Tuning a minibinder against a bacterial 6-carboxy-5,6,7,8-tetrahydropterin synthase

The target, 6-carboxy-5,6,7,8-tetrahydropterin synthase: MYEVIITQPFVAAHRLKLYDGEWEPLHGHNWKVEVRLAGKDLDRIEVLIDFLEVKKELQAFLKEIDYTYLNENLKLEGRNPSAEVVAHWLFQNMKGKIQHPVARVTKVTVWETDDCAASYAEA

The starting binder: VSLSDFPKERLQAFFLIFRILAKSAPEENKREYLQEKAVKMFKINIPGLDEEEAEELAEELVDEFLQ

Predicted complex (target, then binder):
Amino acid sequence: MYEVIITQPFVAAHRLKLYDGEWEPLHGHNWKVEVRLAGKDLDRIEVLIDFLEVKKELQAFLKEIDYTYLNENLKLEGRNPSAEVVAHWLFQNMKGKIQHPVARVTKVTVWETDDCAASYAEA
Amino acid sequence: VSLSDFPKERLQAFFLIFRILAKSAPEENKREYLQEKAVKMFKINIPGLDEEEAEELAEELVDEFLQ
Repeated sequence: MYEVIITQPFVAAHRLKLYDGEWEPLHGHNWKVEVRLAGKDLDRIEVLIDFLEVKKELQAFLKEIDYTYLNENLKLEGRNPSAEVVAHWLFQNMKGKIQHPVARVTKVTVWETDDCAASYAEA
Repeated sequence: VSLSDFPKERLQAFFLIFRILAKSAPEENKREYLQEKAVKMFKINIPGLDEEEAEELAEELVDEFLQ
């Protein structure tokens, strides 16, 4: 199984509604998104999928959340804007957009900070 | 159009985003860089905002940030 990995940053502010119904303080982050695609075969030039094509599609979706206050971003449809929610949203969009004969989106990981991330994957 | 026209929570979010964007500002042309980033941020977050309005808001934000 071959795997391709693309990373892109975005900037956004958010806060989470906590278990007691109280909001945490507002935070801004330099977020990093990692998209993984996998497949069993290479094409005639020994490539699974073009990095530039994947990057372009990811950048287009990130444009919808970049520079935004996620809690008021209508693309997230009122969900609590955790890294898990952002990962799921990006996964569904990338999965729906990438139509490739071999490669499939397998996982999206969203880093809030250098040491904290959440992922969504379908198995 | 003025920063004071927005709810306080929204202003706080804008400042937090802008502070992150500002970390990449070059020493040379710093104000021009900051203005460009602020204009982009406001146009993204405020549907229907025209270029002149975005420039005015950005100027106010950058002036406040650089104080």

Every structure and binding outcome here was predicted by computer, and none was measured.

The first variant put phenylalanine in place of both Ile20 and Leu21 on the binder's first helix. Ile20 had rested against the target's Val11, Gly28 and His29, and Leu21 against its Val11 and Tyr67. The variant came out far behind the starting design in the prediction. Phe20 reached the target's Asn30 as well, but Phe21 lost Val11, and the binder's Lys40 and Ile44 slipped off Tyr67. Two rigid rings may have been too bulky to seat against the target's strands.

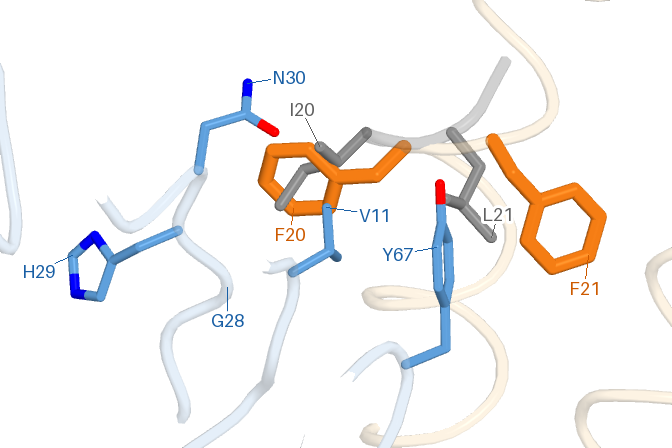
Phenylalanine in place of Ile20 and Leu21 near the target's Val11, Gly28, His29, Asn30 and Tyr67, with old side chains gray, new ones orange and target residues blue. In every panel, a dashed line is a polar contact in that particular model; the description keeps to bonds found in a majority of the models.

Next came serine in place of Pro7, a loop residue with no lasting hold on the target, and valine in place of Ile20, which faced the target's Val11, Gly28 and His29. By the model, this variant was more likely to bind, and it became the running best, carrying both changes forward. Ser7 stayed clear of the target, while Val20 kept the old contacts and added the target's Asn30. Glycine has no side chain, so a shorter residue opposite Gly28 may let the helix settle closer, though the serine could also have contributed.

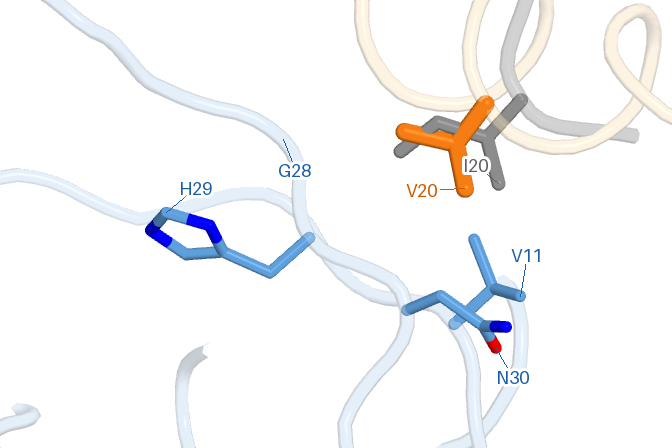
Valine in place of Ile20, with the target's Val11, Gly28, His29 and Asn30.

Lysine in place of Glu9 was paired with isoleucine in place of Val20. On the first helix, Glu9 had formed a salt bridge with the target's Arg15 and a hydrogen bond to its Tyr69, despite lying near the like-charged Glu72; Val20 had covered the target's strands. The prediction put this variant far behind the running best. Ile20 touched the same residues as valine, but Lys9 lost both polar bonds and set a positive charge beside Arg15. That reversal was probably the larger cost.

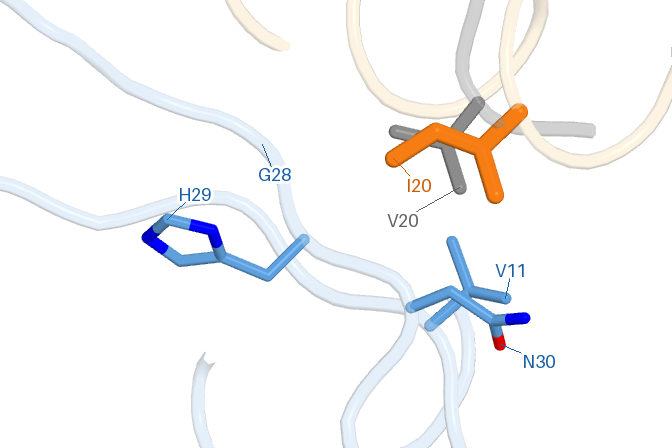
Isoleucine in place of Val20, with the target's Val11, Gly28, His29 and Asn30.

Another variant had phenylalanine in place of Leu21, which bridged the target's Val11 and Tyr67, and arginine in place of Lys40, which leaned on Tyr67 from the second helix. It was much less likely to bind, by the model. Arg40 gained a salt bridge to the target's Asp66, and the second helix made new contacts along that loop, but Phe21 again lost Val11. The additions apparently could not make up for a poorer fit at position 21.

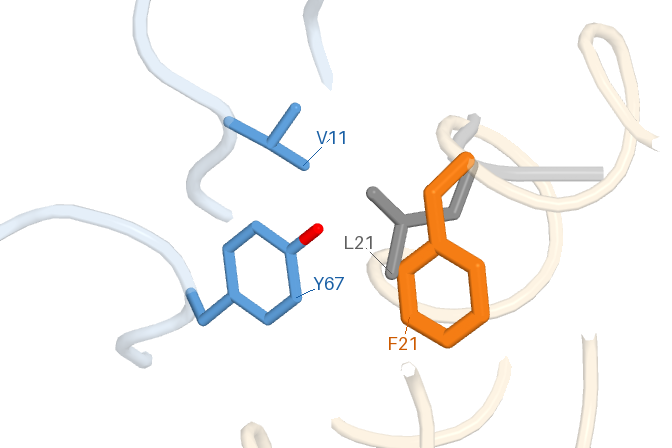
Phenylalanine in place of Leu21, with the target's Val11 and Tyr67.

Glutamine in place of Val20 and methionine in place of Leu21 altered the two binder residues that touched the target's Val11. In the prediction, this pair fell well behind. Gln20 made hydrogen bonds to the target's Asn30 and the backbone of Gly28, while Met21 held only Tyr67. A buried amide gives up its bonds to water, so the new ones may have gained little, and unbranched methionine may have filled leucine's space poorly.

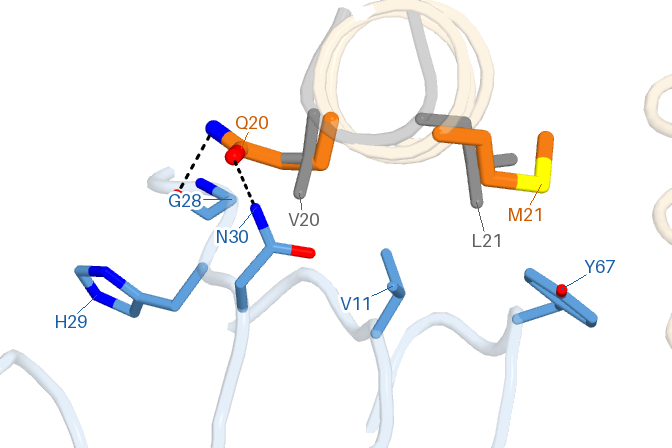
Glutamine in place of Val20 and methionine in place of Leu21, with the target's Val11, Gly28, His29, Asn30 and Tyr67.

Methionine then went in place of Glu9, and isoleucine in place of its neighbor Arg10. The old residues had formed salt bridges with the target's Arg15 and Glu72, respectively. The model rated the variant far less likely to bind. Both new side chains touched the target's Tyr69, and Met9 also lay along Arg15, but the salt bridges and the hydrogen bond to Tyr69 were gone. Nonpolar contact seemed a poor substitute on this charged patch.

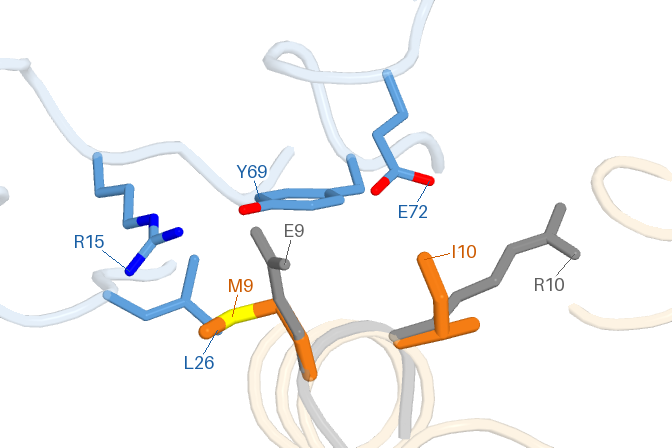
Methionine in place of Glu9 and isoleucine in place of Arg10, with the target's Arg15, Leu26, Tyr69 and Glu72.

Phenylalanine in place of Leu21, between the target's Val11 and Tyr67, was also combined with proline in place of Asp50, a binder loop residue away from the interface. This came out far behind in the prediction. Pro50 made no lasting contact, and Phe21 kept Tyr67 but not Val11. The recurring loss cast suspicion on the ring, although proline could have strained the loop.

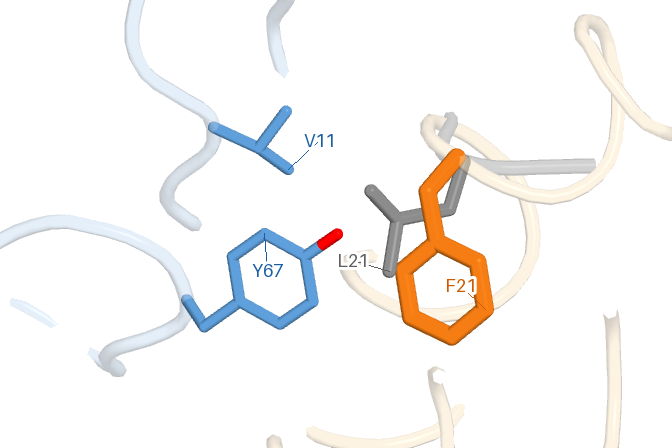
Phenylalanine in place of Leu21, shown beside the target's Val11 and Tyr67.

The next changes were arginine in place of Leu21 and leucine in place of Ile44, on the second helix. Both old residues had touched the target's Tyr67, and Leu21 its Val11 too. Binding became much less likely, by the model, which could not place the binder reliably. With no contacts to read, one can only suspect that a charge was unwelcome in leucine's nonpolar niche.

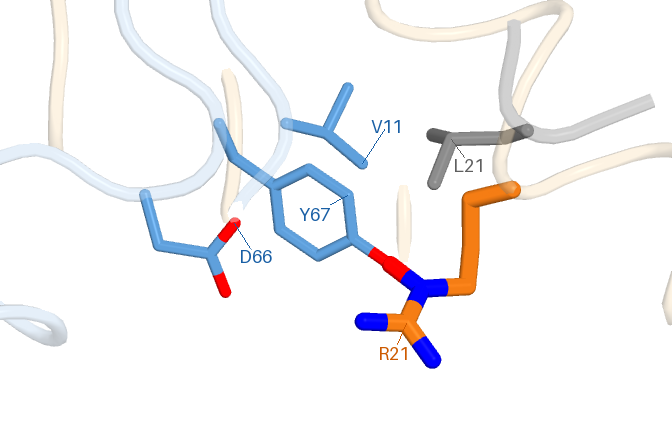
Arginine in place of Leu21, with the target's Val11, Asp66 and Tyr67.

Alanine in place of Arg10, the partner of the target's Glu72, came with valine in place of Ile44, which lay against the target's Tyr67. The variant came out behind in the prediction. Ala10 no longer engaged the target, while Val44 still met Tyr67. Either the missing salt bridge or thinner cover for the tyrosine could have been responsible.

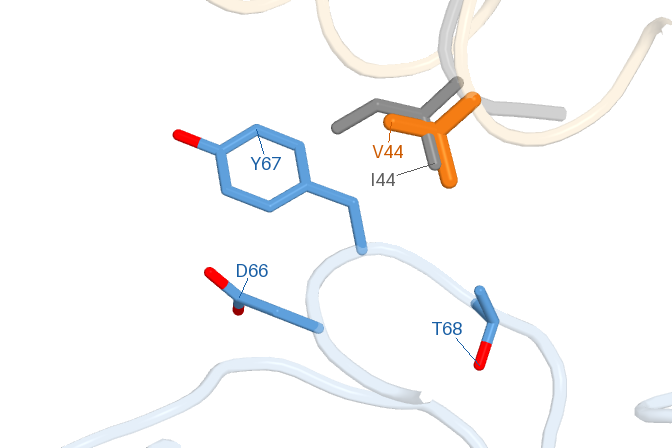
Valine in place of Ile44, with the target's Asp66, Tyr67 and Thr68.

A related variant used glutamate in place of Lys40 and valine in place of Ile44, both of which had flanked the target's Tyr67. By the model, it was less likely to bind. Glu40 stayed on the ring, but Val44 left it and only grazed the target's Asp66 and Thr68. Valine may have been too short to hold the tyrosine dependably, and a negative charge near Asp66 may have added to the cost.

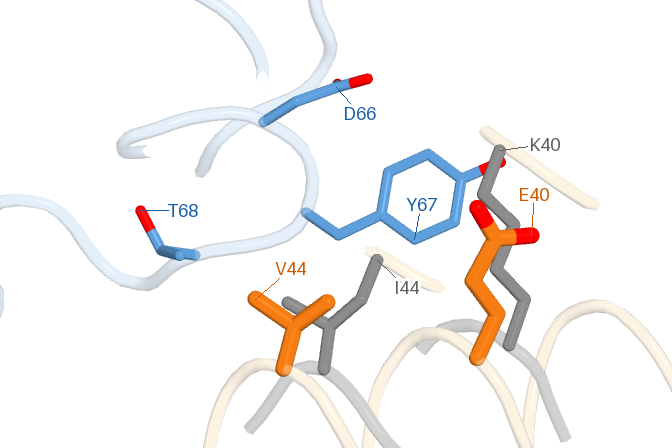
Glutamate in place of Lys40 and valine in place of Ile44, with the target's Asp66, Tyr67 and Thr68.

Glutamine was then tried in place of both the binder's Ala13, which sat against the target's Tyr69, and its Leu21, which met Val11 and Tyr67. The prediction left this variant far behind, with no trustworthy arrangement of the complex. Contacts therefore could not explain the result, but a long polar side chain might crowd alanine's spot or suit leucine's greasy one badly.

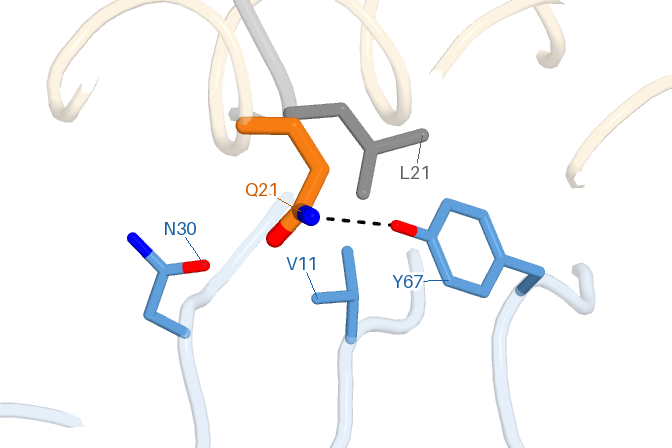
Glutamine in place of Leu21, with the target's Val11, Asn30 and Tyr67.

Two conservative changes followed: aspartate in place of Glu9, which bonded to the target's Arg15 and Tyr69, and isoleucine in place of Leu16, which touched its Leu26 and His27 from the first helix. The model judged the variant less likely to bind. Ile16 kept those neighbors and added the target's Ala13, though the binder's Ile17 lost the target's Ala12. Asp9 merely brushed Arg15. Being one carbon shorter than glutamate, it probably had the charge for this site without the reach.

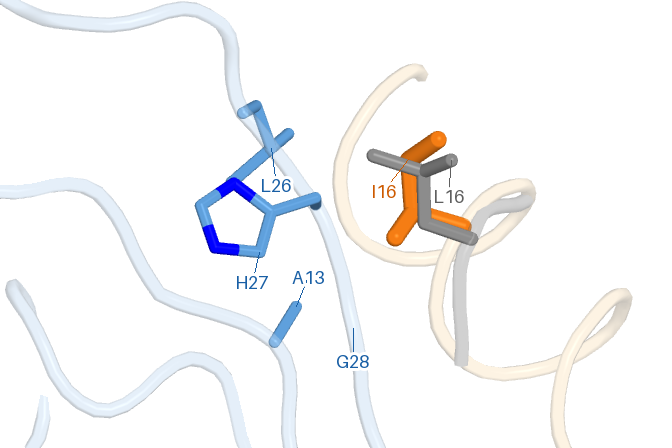
Isoleucine in place of Leu16, with the target's Ala13, Leu26, His27 and Gly28.

On the second helix, valine went in place of Lys40 and tyrosine in place of Met41, each formerly in contact with the target's Tyr67. This variant trailed by a wide margin in the prediction, and its position on the target was too uncertain to read contacts from. Trading two long, flexible side chains for a stubby one and a bulky ring may have spoiled the cradle around Tyr67.

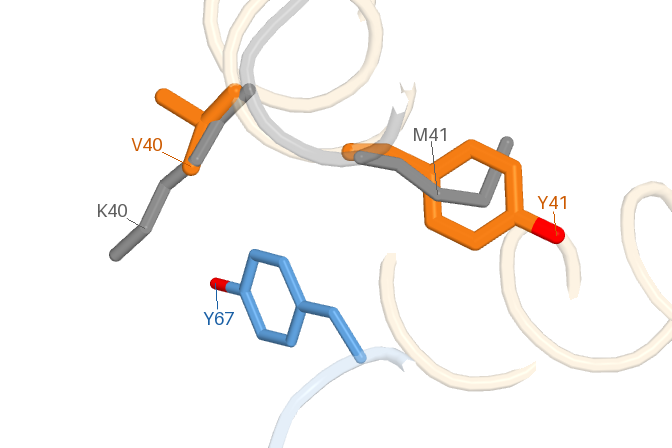
Valine in place of Lys40 and tyrosine in place of Met41, with the target's Tyr67.

Phenylalanine in place of Glu9, the partner of the target's Arg15 and Tyr69, was joined by arginine in place of Lys37, which only skimmed the target's Tyr67 from the second helix. The result was far less likely to bind, by the model. Arg37 stayed marginal. Phe9 lay among the target's Arg15, Leu26 and Tyr69 without glutamate's bonds, while the binder's Leu16 lost His27 and its Ile17 lost Ala12. The ring may have nudged the helix out of position.

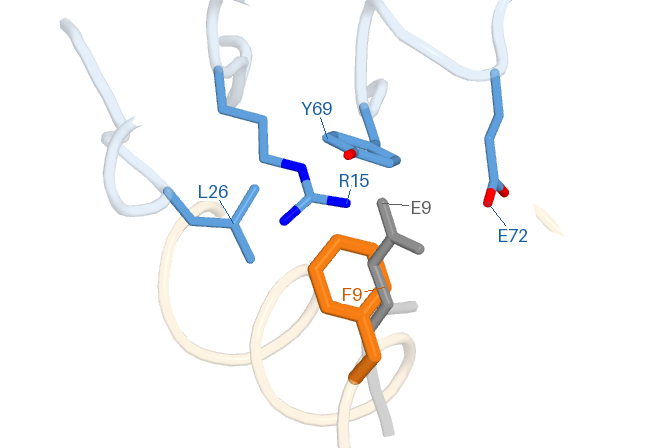
Phenylalanine in place of Glu9, with the target's Arg15, Leu26, Tyr69 and Glu72.

Then came methionine in place of Val1, at the binder's free end and off the interface, and alanine in place of Leu16, which touched the target's Leu26 and His27. The variant came out ahead in the prediction and became the running best, with both changes retained. Met1 stayed away from the target. Ala16 kept His27, and the binder's Ala13 took over the contact with Leu26. The binder's Arg10, Gln12 and Ile17 let go of the target's Glu72, Leu26 and Ala12, respectively. Less bulk at position 16 plausibly let the helix sit more comfortably, though this change was not tested alone.

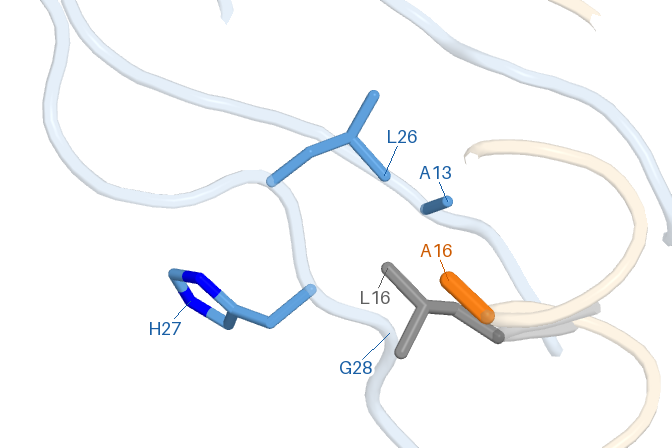
Alanine in place of Leu16, with the target's Ala13, Leu26, His27 and Gly28.

On this new background, phenylalanine in place of Leu21 was again paired with arginine in place of Lys40. Both old residues had touched the target's Tyr67, and Leu21 also its Val11. By the model, the variant was less likely to bind than the running best. This time Phe21 kept both partners, and Arg40 lay on Tyr67 without a salt bridge. The contacts did not explain the drop, and they suggested that losing Val11 was not phenylalanine's only difficulty.

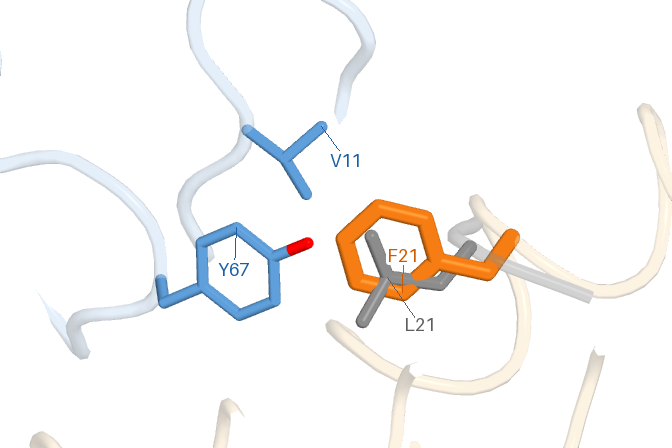
Phenylalanine in place of Leu21, drawn with the target's Val11 and Tyr67.

Phenylalanine in place of Leu21, still between the target's Val11 and Tyr67, was next combined with valine in place of Ile46, a binder loop residue off the interface. The prediction placed it behind. Phe21 again touched both target residues, and Val46 engaged none. Since the ring had fared poorly alongside several different changes, its shape was the likelier cause.

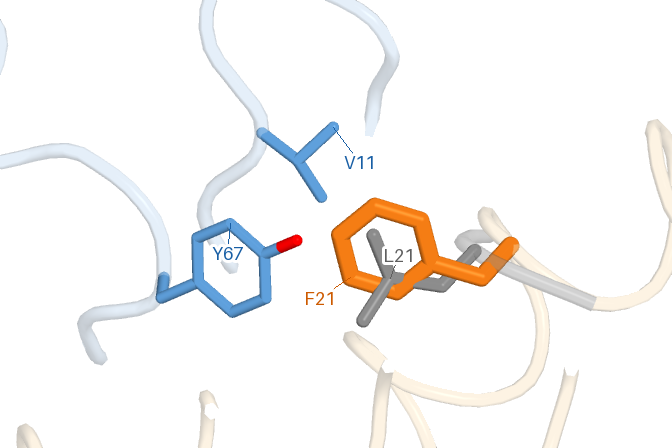
Phenylalanine in place of Leu21, alongside the target's Val11 and Tyr67.

Threonine in place of the binder's Asn29, in a loop, came with valine in place of Phe65, on its third helix. Neither old residue had a lasting contact with the target. The model found this variant less likely to bind. The new residues also stayed clear, yet the interface shifted: the binder's Arg10 regained the target's Glu72, Ile17 traded Thr68 for Val11 and Ala12, and Val20 lost Val11. Removing a large ring may have altered how the binder's helices fitted together.

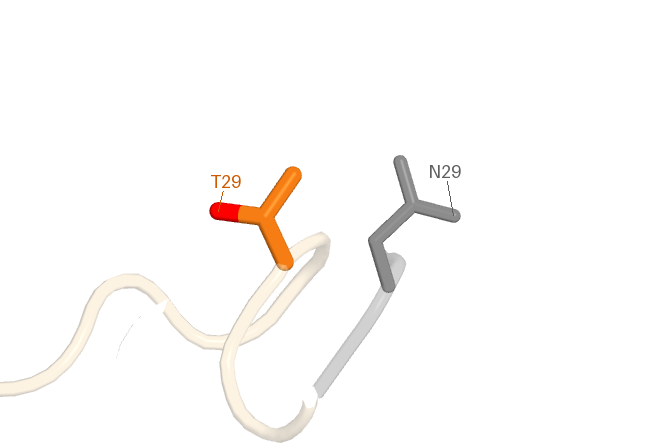
Threonine in place of the binder's Asn29, with no target residue near enough to be drawn.

The best design overall carried Met1, Ser7, Ala16 and Val20. It came out far ahead of the starting binder in the prediction, with a confidently modelled interface.

Its sequence: MSLSDFSKERLQAFFAIFRVLAKSAPEENKREYLQEKAVKMFKINIPGLDEEEAEELAEELVDEFLQ

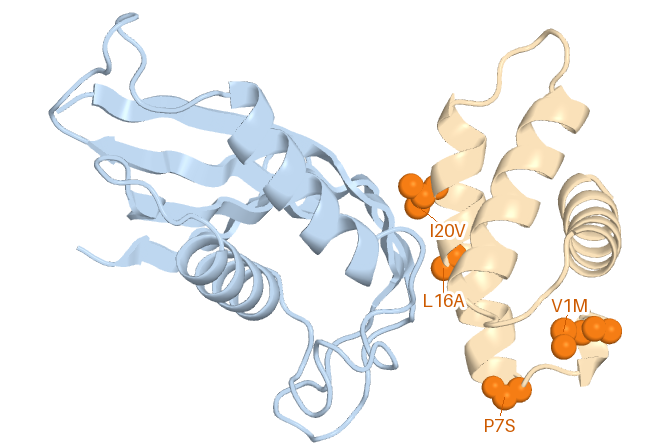
The whole final complex, with the target pale blue, the binder pale orange and the side chains that differ from the start as orange spheres.

For this target, the predictions favor a first helix with compact side chains facing the strands: alanine at binder position 16 against the target's His27, and valine at 20 against its Val11, Gly28, His29 and Asn30. The binder's Ala13 fits by the target's Leu26 and Tyr69, and its Ile17 spans the target's Ala13, Tyr67 and Thr68. At binder position 9 they favor glutamate, with the charge and length to bond to the target's Arg15 and Tyr69, whereas the salt bridge from the binder's Arg10 appears dispensable. They also favor surrounding the target's Tyr67 with the binder's Leu21, Lys40, Met41 and Ile44, with Leu21 reaching across to Val11 and the binder's Asn45 hydrogen bonding to the tyrosine's backbone.

Because changes came in pairs, each preference is an inference. The predictions argue against aromatic, polar or unbranched replacements for Leu21, against shortening Glu9 or removing its negative charge, and against added bulk at binder positions 16 and 20. They also discourage trimming the side chains around the target's Tyr67, or assuming that residues away from the interface can be changed freely.